Minibinder swaps against the DUF718 domain protein of Penicillium digitatum

The target is a DUF718 domain protein from Penicillium digitatum.

Target sequence: MAQPQPRRFAQIVHLKPSAVAAYKECHAKVWPEILQKIKECNIVDYSIYFDNDRTLFATFKYVGTDIEADMESMRSSSKMREWWNMTDGMQVG

Starting binder sequence: MLLLAHFEINNKHVFIVYDEETKKVLVFISPITEDIILLPIEVKKIIDADSPEDFVDKVISYIEENYGGIVEYDKDKDEFTIVR

Computed backbone of the complex, before any changes:
Amino acid sequence: MAQPQPRRFAQIVHLKPSAVAAYKECHAKVWPEILQKIKECNIVDYSIYFDNDRTLFATFKYVGTDIEADMESMRSSSKMREWWNMTDGMQVG
Amino acid sequence: MLLLAHFEINNKHVFIVYDEETKKVLVFISPITEDIILLPIEVKKIIDADSPEDFVDKVISYIEENYGGIVEYDKDKDEFTIVR
């Protein structure tokens, strides 16, 4: 049974050049509902890093017992979908 | 797509990341916390690396130079270990 072990996830994403300023601005004022939902879904130690050009590195630790259920709960949040619709438009891949 | 070496040193995360698209090794240092930090943390250092093997060498060199630790890499497990 693998569920009790914390797992760290990581990814690299590249921003569109035109979206760098907007990305920084929205993440300086992240909606409280987004922060709450991430925490409710058993995600801790979530950080985003920027290379001062266009490269983002993101990492987090999942500490729950049922990652599929937690990810489905996150996807069902209308605030989370609204947030993702905005940020997905800023990325190149 | 990315290669990652992660260490917890002096109560901080040290993430050393290879961006294979740009051939850059990115060093990020941040507090260990249960909080969520969505305002991007800026890169600490950028190093060129030509290949995954070169990345491994750069990780070993960085840790030795900045923390004095000796690092071993286990290719079969894709794991870095500080072996002091």

Every structure and every effect on binding described here comes from computation, and none has been measured.

Mutant 1. The binder loop swap p.Leu39Glu leaves predicted binding about unchanged. Leu39 rests on target Ala28, whereas Glu39, in a shifted pose, lies against target Tyr49 and forms backbone hydrogen bonds with target Ile48 and Phe50. Binder Leu4 gains target Ala10 and Gln11, but binder His13 loses target Asp45. Gains and losses appear to cancel, and the starting design remains the running best.

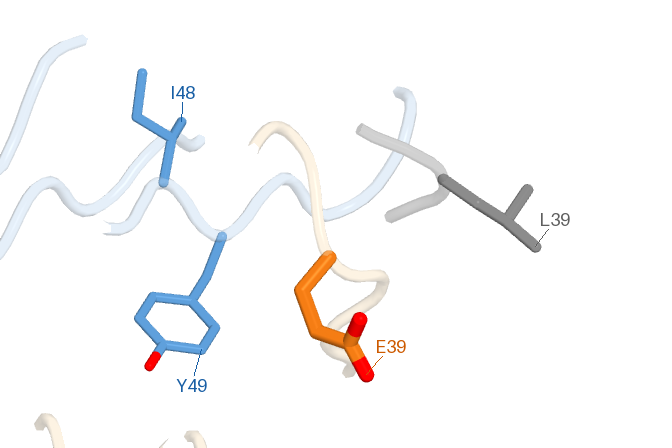
p.Leu39Glu near target Ile48 and Tyr49, with the old binder laid onto the new pose, the old side chain gray, the new one orange and target residues blue. In every panel, a dashed line is a polar contact in that particular model; some don't hold up in repeat predictions, and the text doesn't count them.

Mutant 2. With p.Phe28Leu, in its third strand, the binder is far less likely to bind, by the model. Phe28 sits against target Tyr49, Phe50 and Phe57, and the leucine version cannot be placed reliably. Leucine is also hydrophobic, so this aromatic cluster probably needs the size and flat face of the phenyl ring.

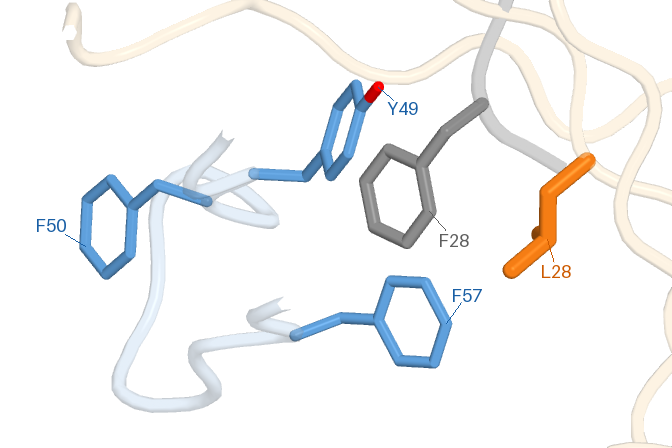
p.Phe28Leu with target Tyr49, Phe50 and Phe57.

Mutant 3. Near the binder's N-terminus, p.Leu2Gln is predicted to impair binding severely. Leu2 makes a nonpolar contact with target Ile12, and with glutamine the model finds no convincing complex. That leaves no new contacts to inspect, and the old one alone does not explain so large an effect.

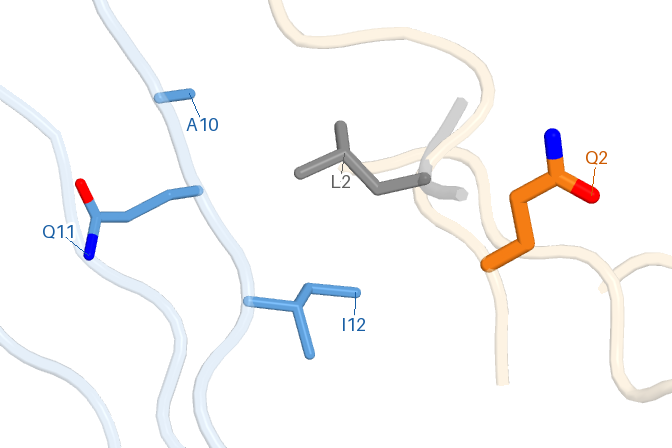
p.Leu2Gln beside target Ala10, Gln11 and Ile12.

Mutant 4. The loop swap p.Pro40Tyr makes little difference to predicted binding and is not kept. Binder Pro40 touches target Tyr23 and Ile48; the tyrosine instead reaches target Phe50 and Lys24, hydrogen bonding to the latter. Elsewhere, binder Met1 takes over from Leu4 against target Phe57. One set of contacts seems to replace another of similar worth.

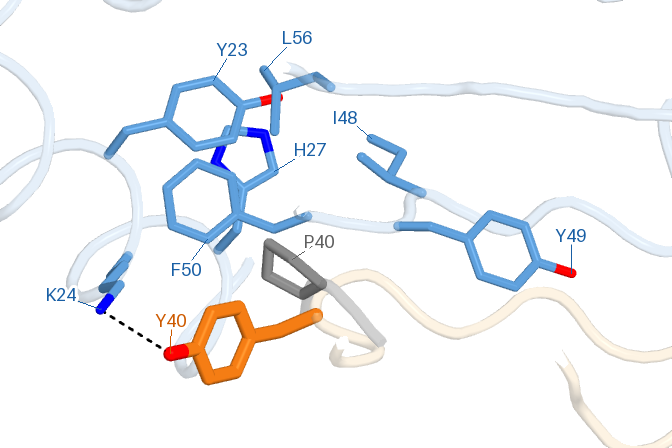
p.Pro40Tyr among target residues including Tyr23, Lys24, Ile48 and Phe50.

Mutant 5. In the second strand, p.Phe15Gln makes the design much less likely to bind, by the model. Binder Phe15 spans target Arg8, Tyr49, Phe57 and Thr59, and no dependable pose emerges with glutamine. A flexible polar amide is presumably a poor substitute for a broad ring that covers aromatic neighbors and can lie along an arginine.

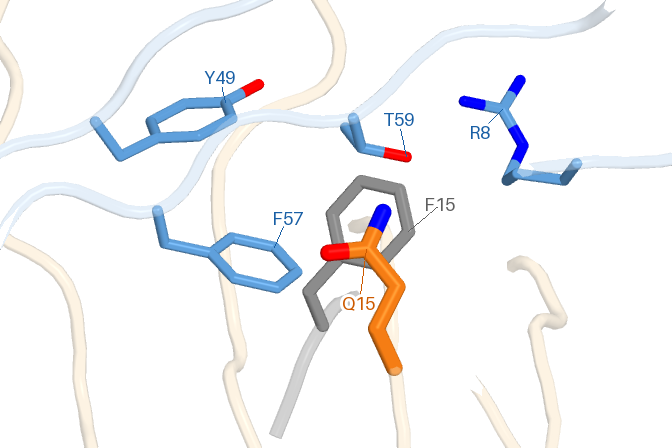
p.Phe15Gln with target Arg8, Tyr49, Phe57 and Thr59.

Mutant 6. Together, p.Leu26Trp and p.Val43Lys are predicted to impair binding greatly. Leu26, in the binder's third strand, fits against target Asp51 and Thr55, while tryptophan finds no lasting partner. In the loop, Lys43 forms a salt bridge with target Asp51 but lacks valine's backbone hydrogen bond to target Phe50. The pose shifts, perhaps to accommodate the added bulk, though neither swap can be blamed alone.

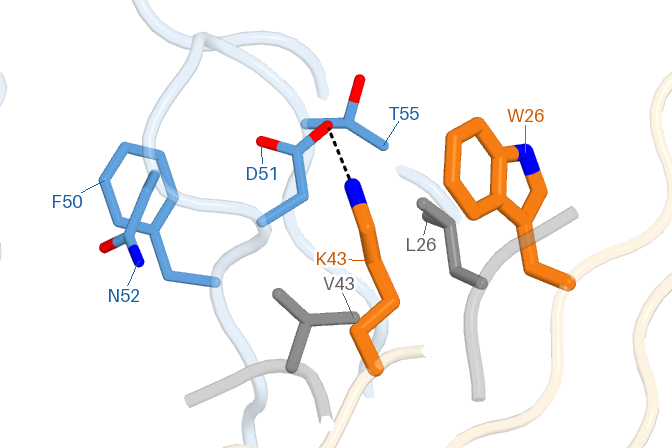
p.Leu26Trp and p.Val43Lys with target Phe50, Asp51, Asn52 and Thr55.

Mutant 7. The pair p.Leu2Gly and p.Ser30Asn is predicted to improve binding. Glycine gives up the contact of binder Leu2 with target Ile12. In the third strand, Asn30 still leans on target Tyr49 but lacks serine's hydrogen bond to it. These losses do not explain the gain, and the swaps cannot be credited separately. Leucine is evidently dispensable in this combination, so mutant 3 may reflect something particular to glutamine. Both swaps enter the running best.

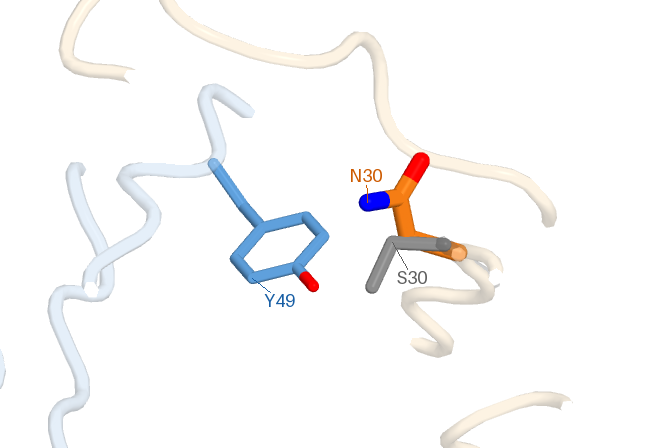
p.Ser30Asn beside target Tyr49.

Mutant 8. By the model, p.Glu34Pro leaves the binder far less likely to bind. In the running best, loop residue Glu34 shares a backbone hydrogen bond with target Asp45; proline holds no stable contact. Binder Asp19 also loses target Thr55, and binder Leu26 loses target Asp51. Proline has no amide hydrogen and restricts the main chain, either of which could upset the loop's pairing with the target.

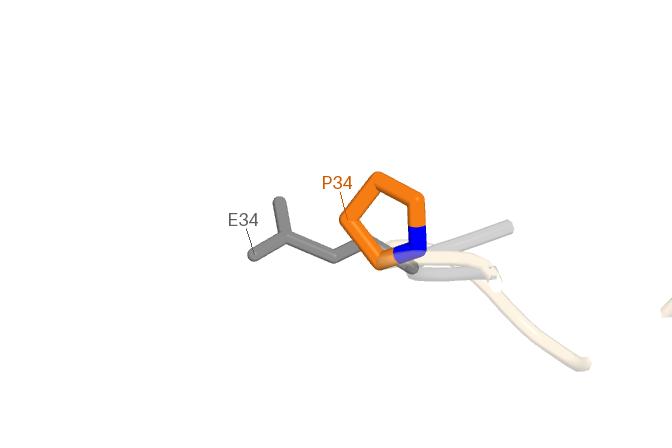
p.Glu34Pro, with the old binder laid onto the new pose and no target residue close enough to draw.

Mutant 9. Combining the loop swaps p.Leu38Met and p.Ile41Trp is predicted to impair binding. Binder Met38 retains target Tyr46 and Ile48 but trades target Leu35 for His27 and Val30. Binder Trp41 preserves the backbone bonds to target Ile48 and Phe50 and adds a hydrogen bond to target Ser47. Binder Pro40 loses target Tyr23. The new side chains may fit less snugly despite reaching more partners, but the contacts give no clear cause.

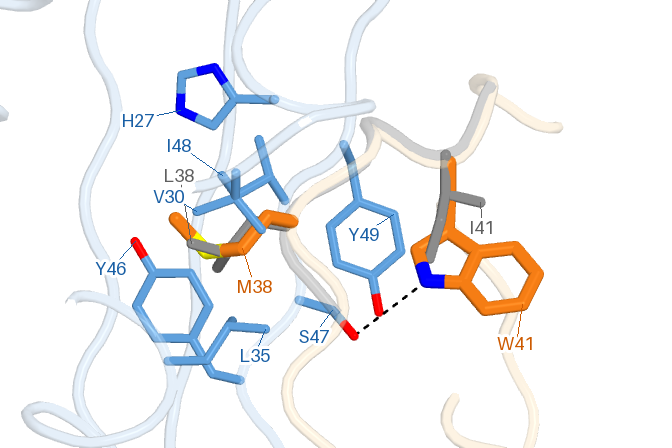
p.Leu38Met and p.Ile41Trp with target His27, Val30, Leu35 and Tyr46 through Tyr49.

Mutant 10. The single swap p.Leu38Lys is predicted to impair binding sharply. Binder Leu38 nestles among target Leu35, Tyr46 and Ile48, while lysine only grazes target Ala28. The backbone bond between binder Asp35 and target Tyr46 goes too. Burying a charge is costly, which likely keeps lysine out of this hydrophobic patch and deprives the loop of an anchor.

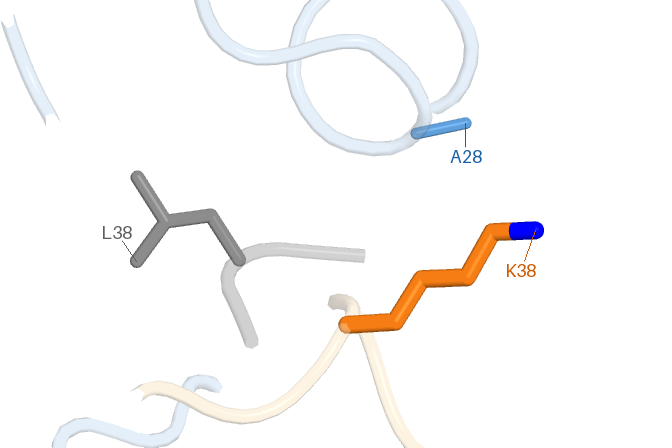
p.Leu38Lys near target Ala28, with the old binder laid onto the new pose.

Mutant 11. A binder carrying p.Ile37Gln and p.Val43Ser is less likely to bind, by the model. Both loop positions keep their backbone hydrogen bonds, to target Tyr46 and Phe50 respectively. Serine, however, loses valine's packing against target Asp51, and binder Asp19 no longer rests on target Thr55. Isoleucine and valine favor an extended backbone, so replacing them may weaken the strand-like pairing, though the share of each swap is unknown.

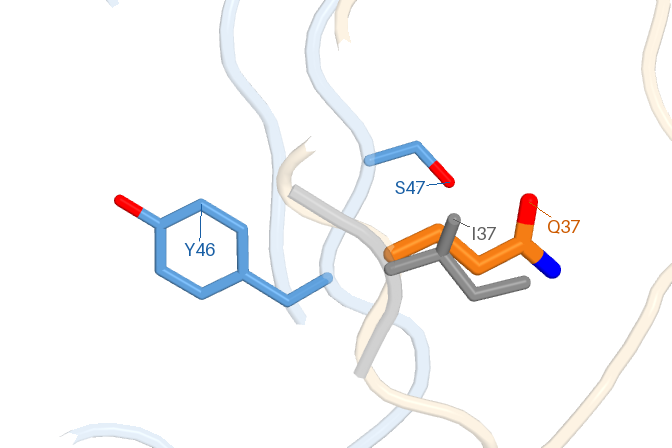
p.Ile37Gln alongside target Tyr46 and Ser47.

Mutant 12. The swaps p.Glu21Lys and p.Glu34Phe, both in binder loops, are predicted to impair binding heavily. Glu21 touches target His14 and forms a salt bridge with target Arg54, and Glu34 bonds to the backbone of target Asp45. Neither replacement keeps a persistent contact. Repulsion between lysine and arginine may contribute. So may the lost backbone bond, which disappears here as it does with proline, even though phenylalanine has an amide hydrogen.

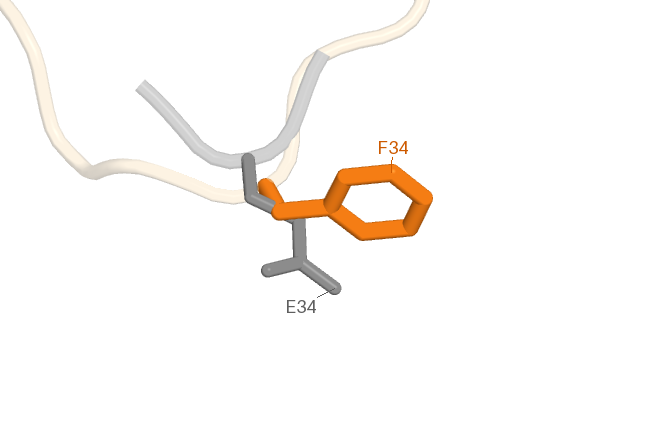
p.Glu34Phe, with the old binder laid onto the new pose and no target residue within drawing distance.

Mutant 13. With p.Glu42Asp in the loop and p.Ile46Leu in the fourth strand, the design is much less likely to bind, by the model. Binder Glu42 only brushes target Phe50 and Asn52, and binder Ile46 scarcely reaches target Asp51, yet the mutant has no trustworthy pose. Such light contacts do not account for the result; an effect on the binder's own shape is possible.

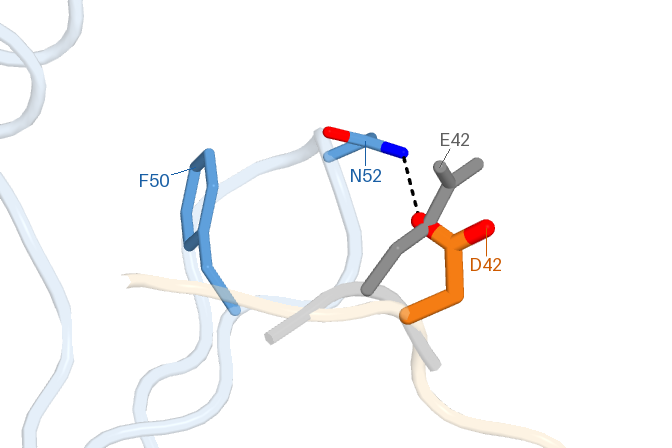
p.Glu42Asp near target Phe50 and Asn52.

Mutant 14. Pairing p.Phe15Leu with p.Glu42Ser is predicted to impair binding severely, and the model settles on no credible complex. Binder Phe15 covers target Arg8, Tyr49, Phe57 and Thr59, whereas binder Glu42 is peripheral. Loss of the ring is a plausible cause, in line with mutant 5. Position 42 also changes in mutant 13, however, so it cannot be ruled out.

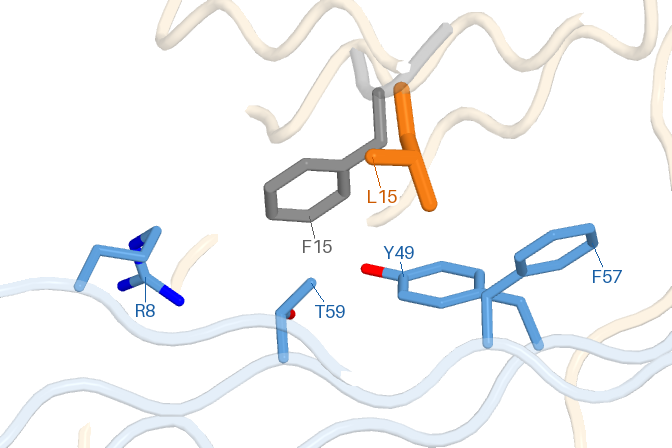
p.Phe15Leu with target Arg8, Tyr49, Phe57 and Thr59.

Mutant 15. The loop swap p.Thr33Ser makes the binder more likely to bind, by the model. Threonine and serine both make only glancing contact with target Asp45, and elsewhere binder Ile36 loses target Leu35, so the contacts leave the gain unexplained. Removing a methyl group might let the loop settle more easily just ahead of its backbone pairing. Ser33 joins Gly2 and Asn30 in the running best.

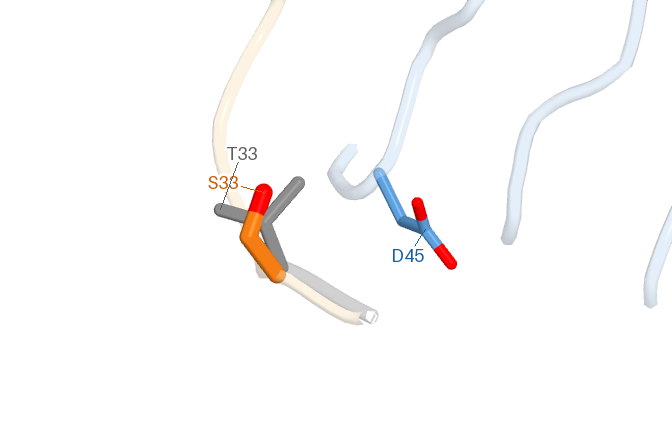
p.Thr33Ser beside target Asp45.

Mutant 16. In the same loop, p.Asp35Asn and p.Ile37Leu are predicted to impair binding greatly. Binder Asp35 forms backbone hydrogen bonds with target Asp45 and Tyr46, while Asn35 merely skims target Tyr46 and Ser47. Binder Leu37 lies against target Val30 and Tyr46, and the backbone bond at this position moves from target Tyr46 to Ile48. Although chemically conservative, the swaps together seem to pull the loop out of register.

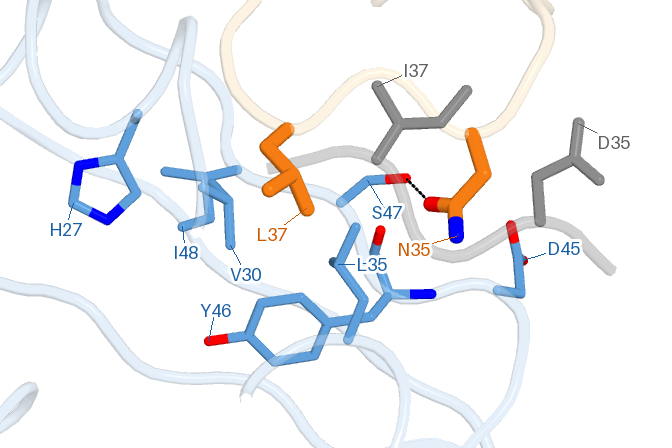
p.Asp35Asn and p.Ile37Leu with target residues including Val30 and Asp45 through Ile48.

Mutant 17. Predicted binding stays about level with p.Asp19Asn and p.Glu34Gln. In the binder's second strand, Asn19 keeps aspartate's hydrogen bond to target Thr55 but loses target His14, and the salt bridge from binder Glu21 to target Arg54 disappears. Binder Gln34 keeps the backbone bond to target Asp45 and adds contact with target Val44. The lost contacts may be minor or offset by new ones. The running best is unchanged.

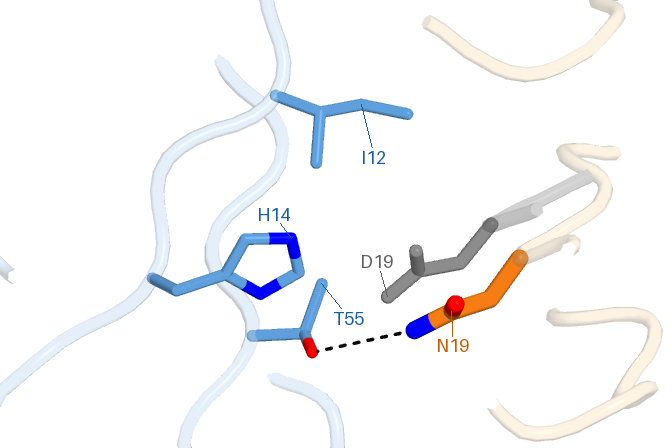
p.Asp19Asn with target Ile12, His14 and Thr55.

Mutant 18. After p.Phe28Tyr, the binder is far less likely to bind, by the model. In the running best, Phe28 meets target Tyr49 and Phe57; tyrosine keeps only the latter. The pose shifts, separating binder His13 from target Asp45 and binder Phe15 from target Arg8. The added hydroxyl probably lacks room or a polar partner. Taken with mutant 2, this suggests a site closely matched to phenylalanine.

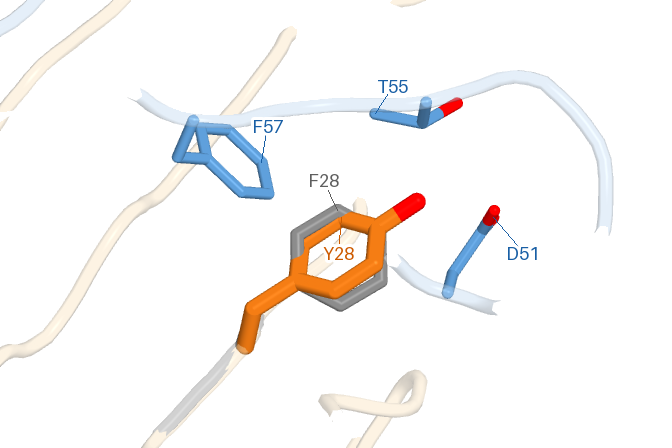
p.Phe28Tyr near target Asp51, Thr55 and Phe57, with the old binder laid onto the new pose.

Mutant 19. The strand swaps p.Asp19Gln and p.Asn30Val are predicted to impair binding strongly. Binder Gln19 touches target Ile12 in place of aspartate's hydrogen bonds to target His14 and Thr55, while binder Val30 stays against target Tyr49. The binder moves, and its His13 loses target Asp45. Since asparagine keeps the Thr55 bond in mutant 17, glutamine may be too long, but the valine could also contribute.

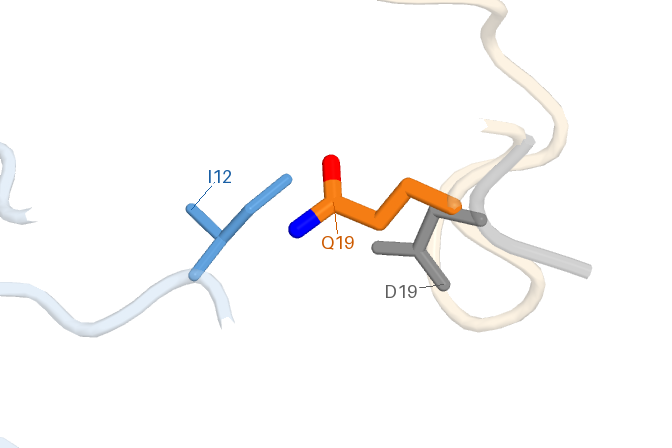
p.Asp19Gln near target Ile12, with the old binder laid onto the new pose.

The overall best is mutant 15, which carries p.Leu2Gly, p.Ser30Asn and p.Thr33Ser. By the model, it is far more likely to bind than the starting design, and its interface is predicted with confidence.

Final binder sequence: MGLLAHFEINNKHVFIVYDEETKKVLVFINPISEDIILLPIEVKKIIDADSPEDFVDKVISYIEENYGGIVEYDKDKDEFTIVR

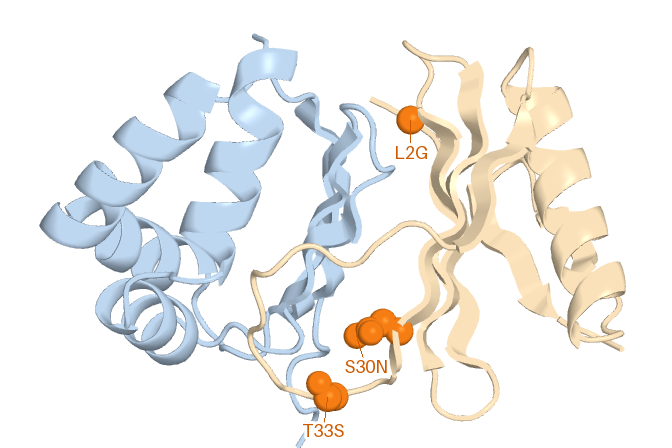
The whole final complex, with the target pale blue, the binder pale orange and the side chains that differ from the start as orange spheres.

The predictions favor a binder that covers the target's sheet with hydrophobic side chains and pairs a loop along its edge. On the sheet, binder Phe15 and Phe28 meet target Tyr49 and Phe57, and both are best left as phenylalanine, flanked by the aliphatic Leu4, Val17 and Leu26. A short polar side chain at binder position 19, aspartate or perhaps asparagine, suits target Thr55.

Along the edge, the favored loop bonds through the backbone of binder residues 34, 35, 37, 41 and 43 to target Asp45, Tyr46, Ile48 and Phe50. It has glutamate or perhaps glutamine at 34, aspartate at 35 and beta-branched hydrophobic residues at 37, 41 and 43, though most of these preferences rest on paired swaps. Binder Leu38 fills the patch formed by target Leu35, Tyr46 and Ile48, while binder positions 39 and 40 each tolerate the swap tried.

The predicted gains come from outside these anchors, through binder Gly2 together with Asn30, and through Ser33, without obvious new contacts from those residues. The predictions argue against glutamine at binder position 2, proline at 34, lysine at 38, a smaller or more polar side chain at 15 or 28, and combinations that break the loop's backbone pairing, even when they offer a new salt bridge or extra packing.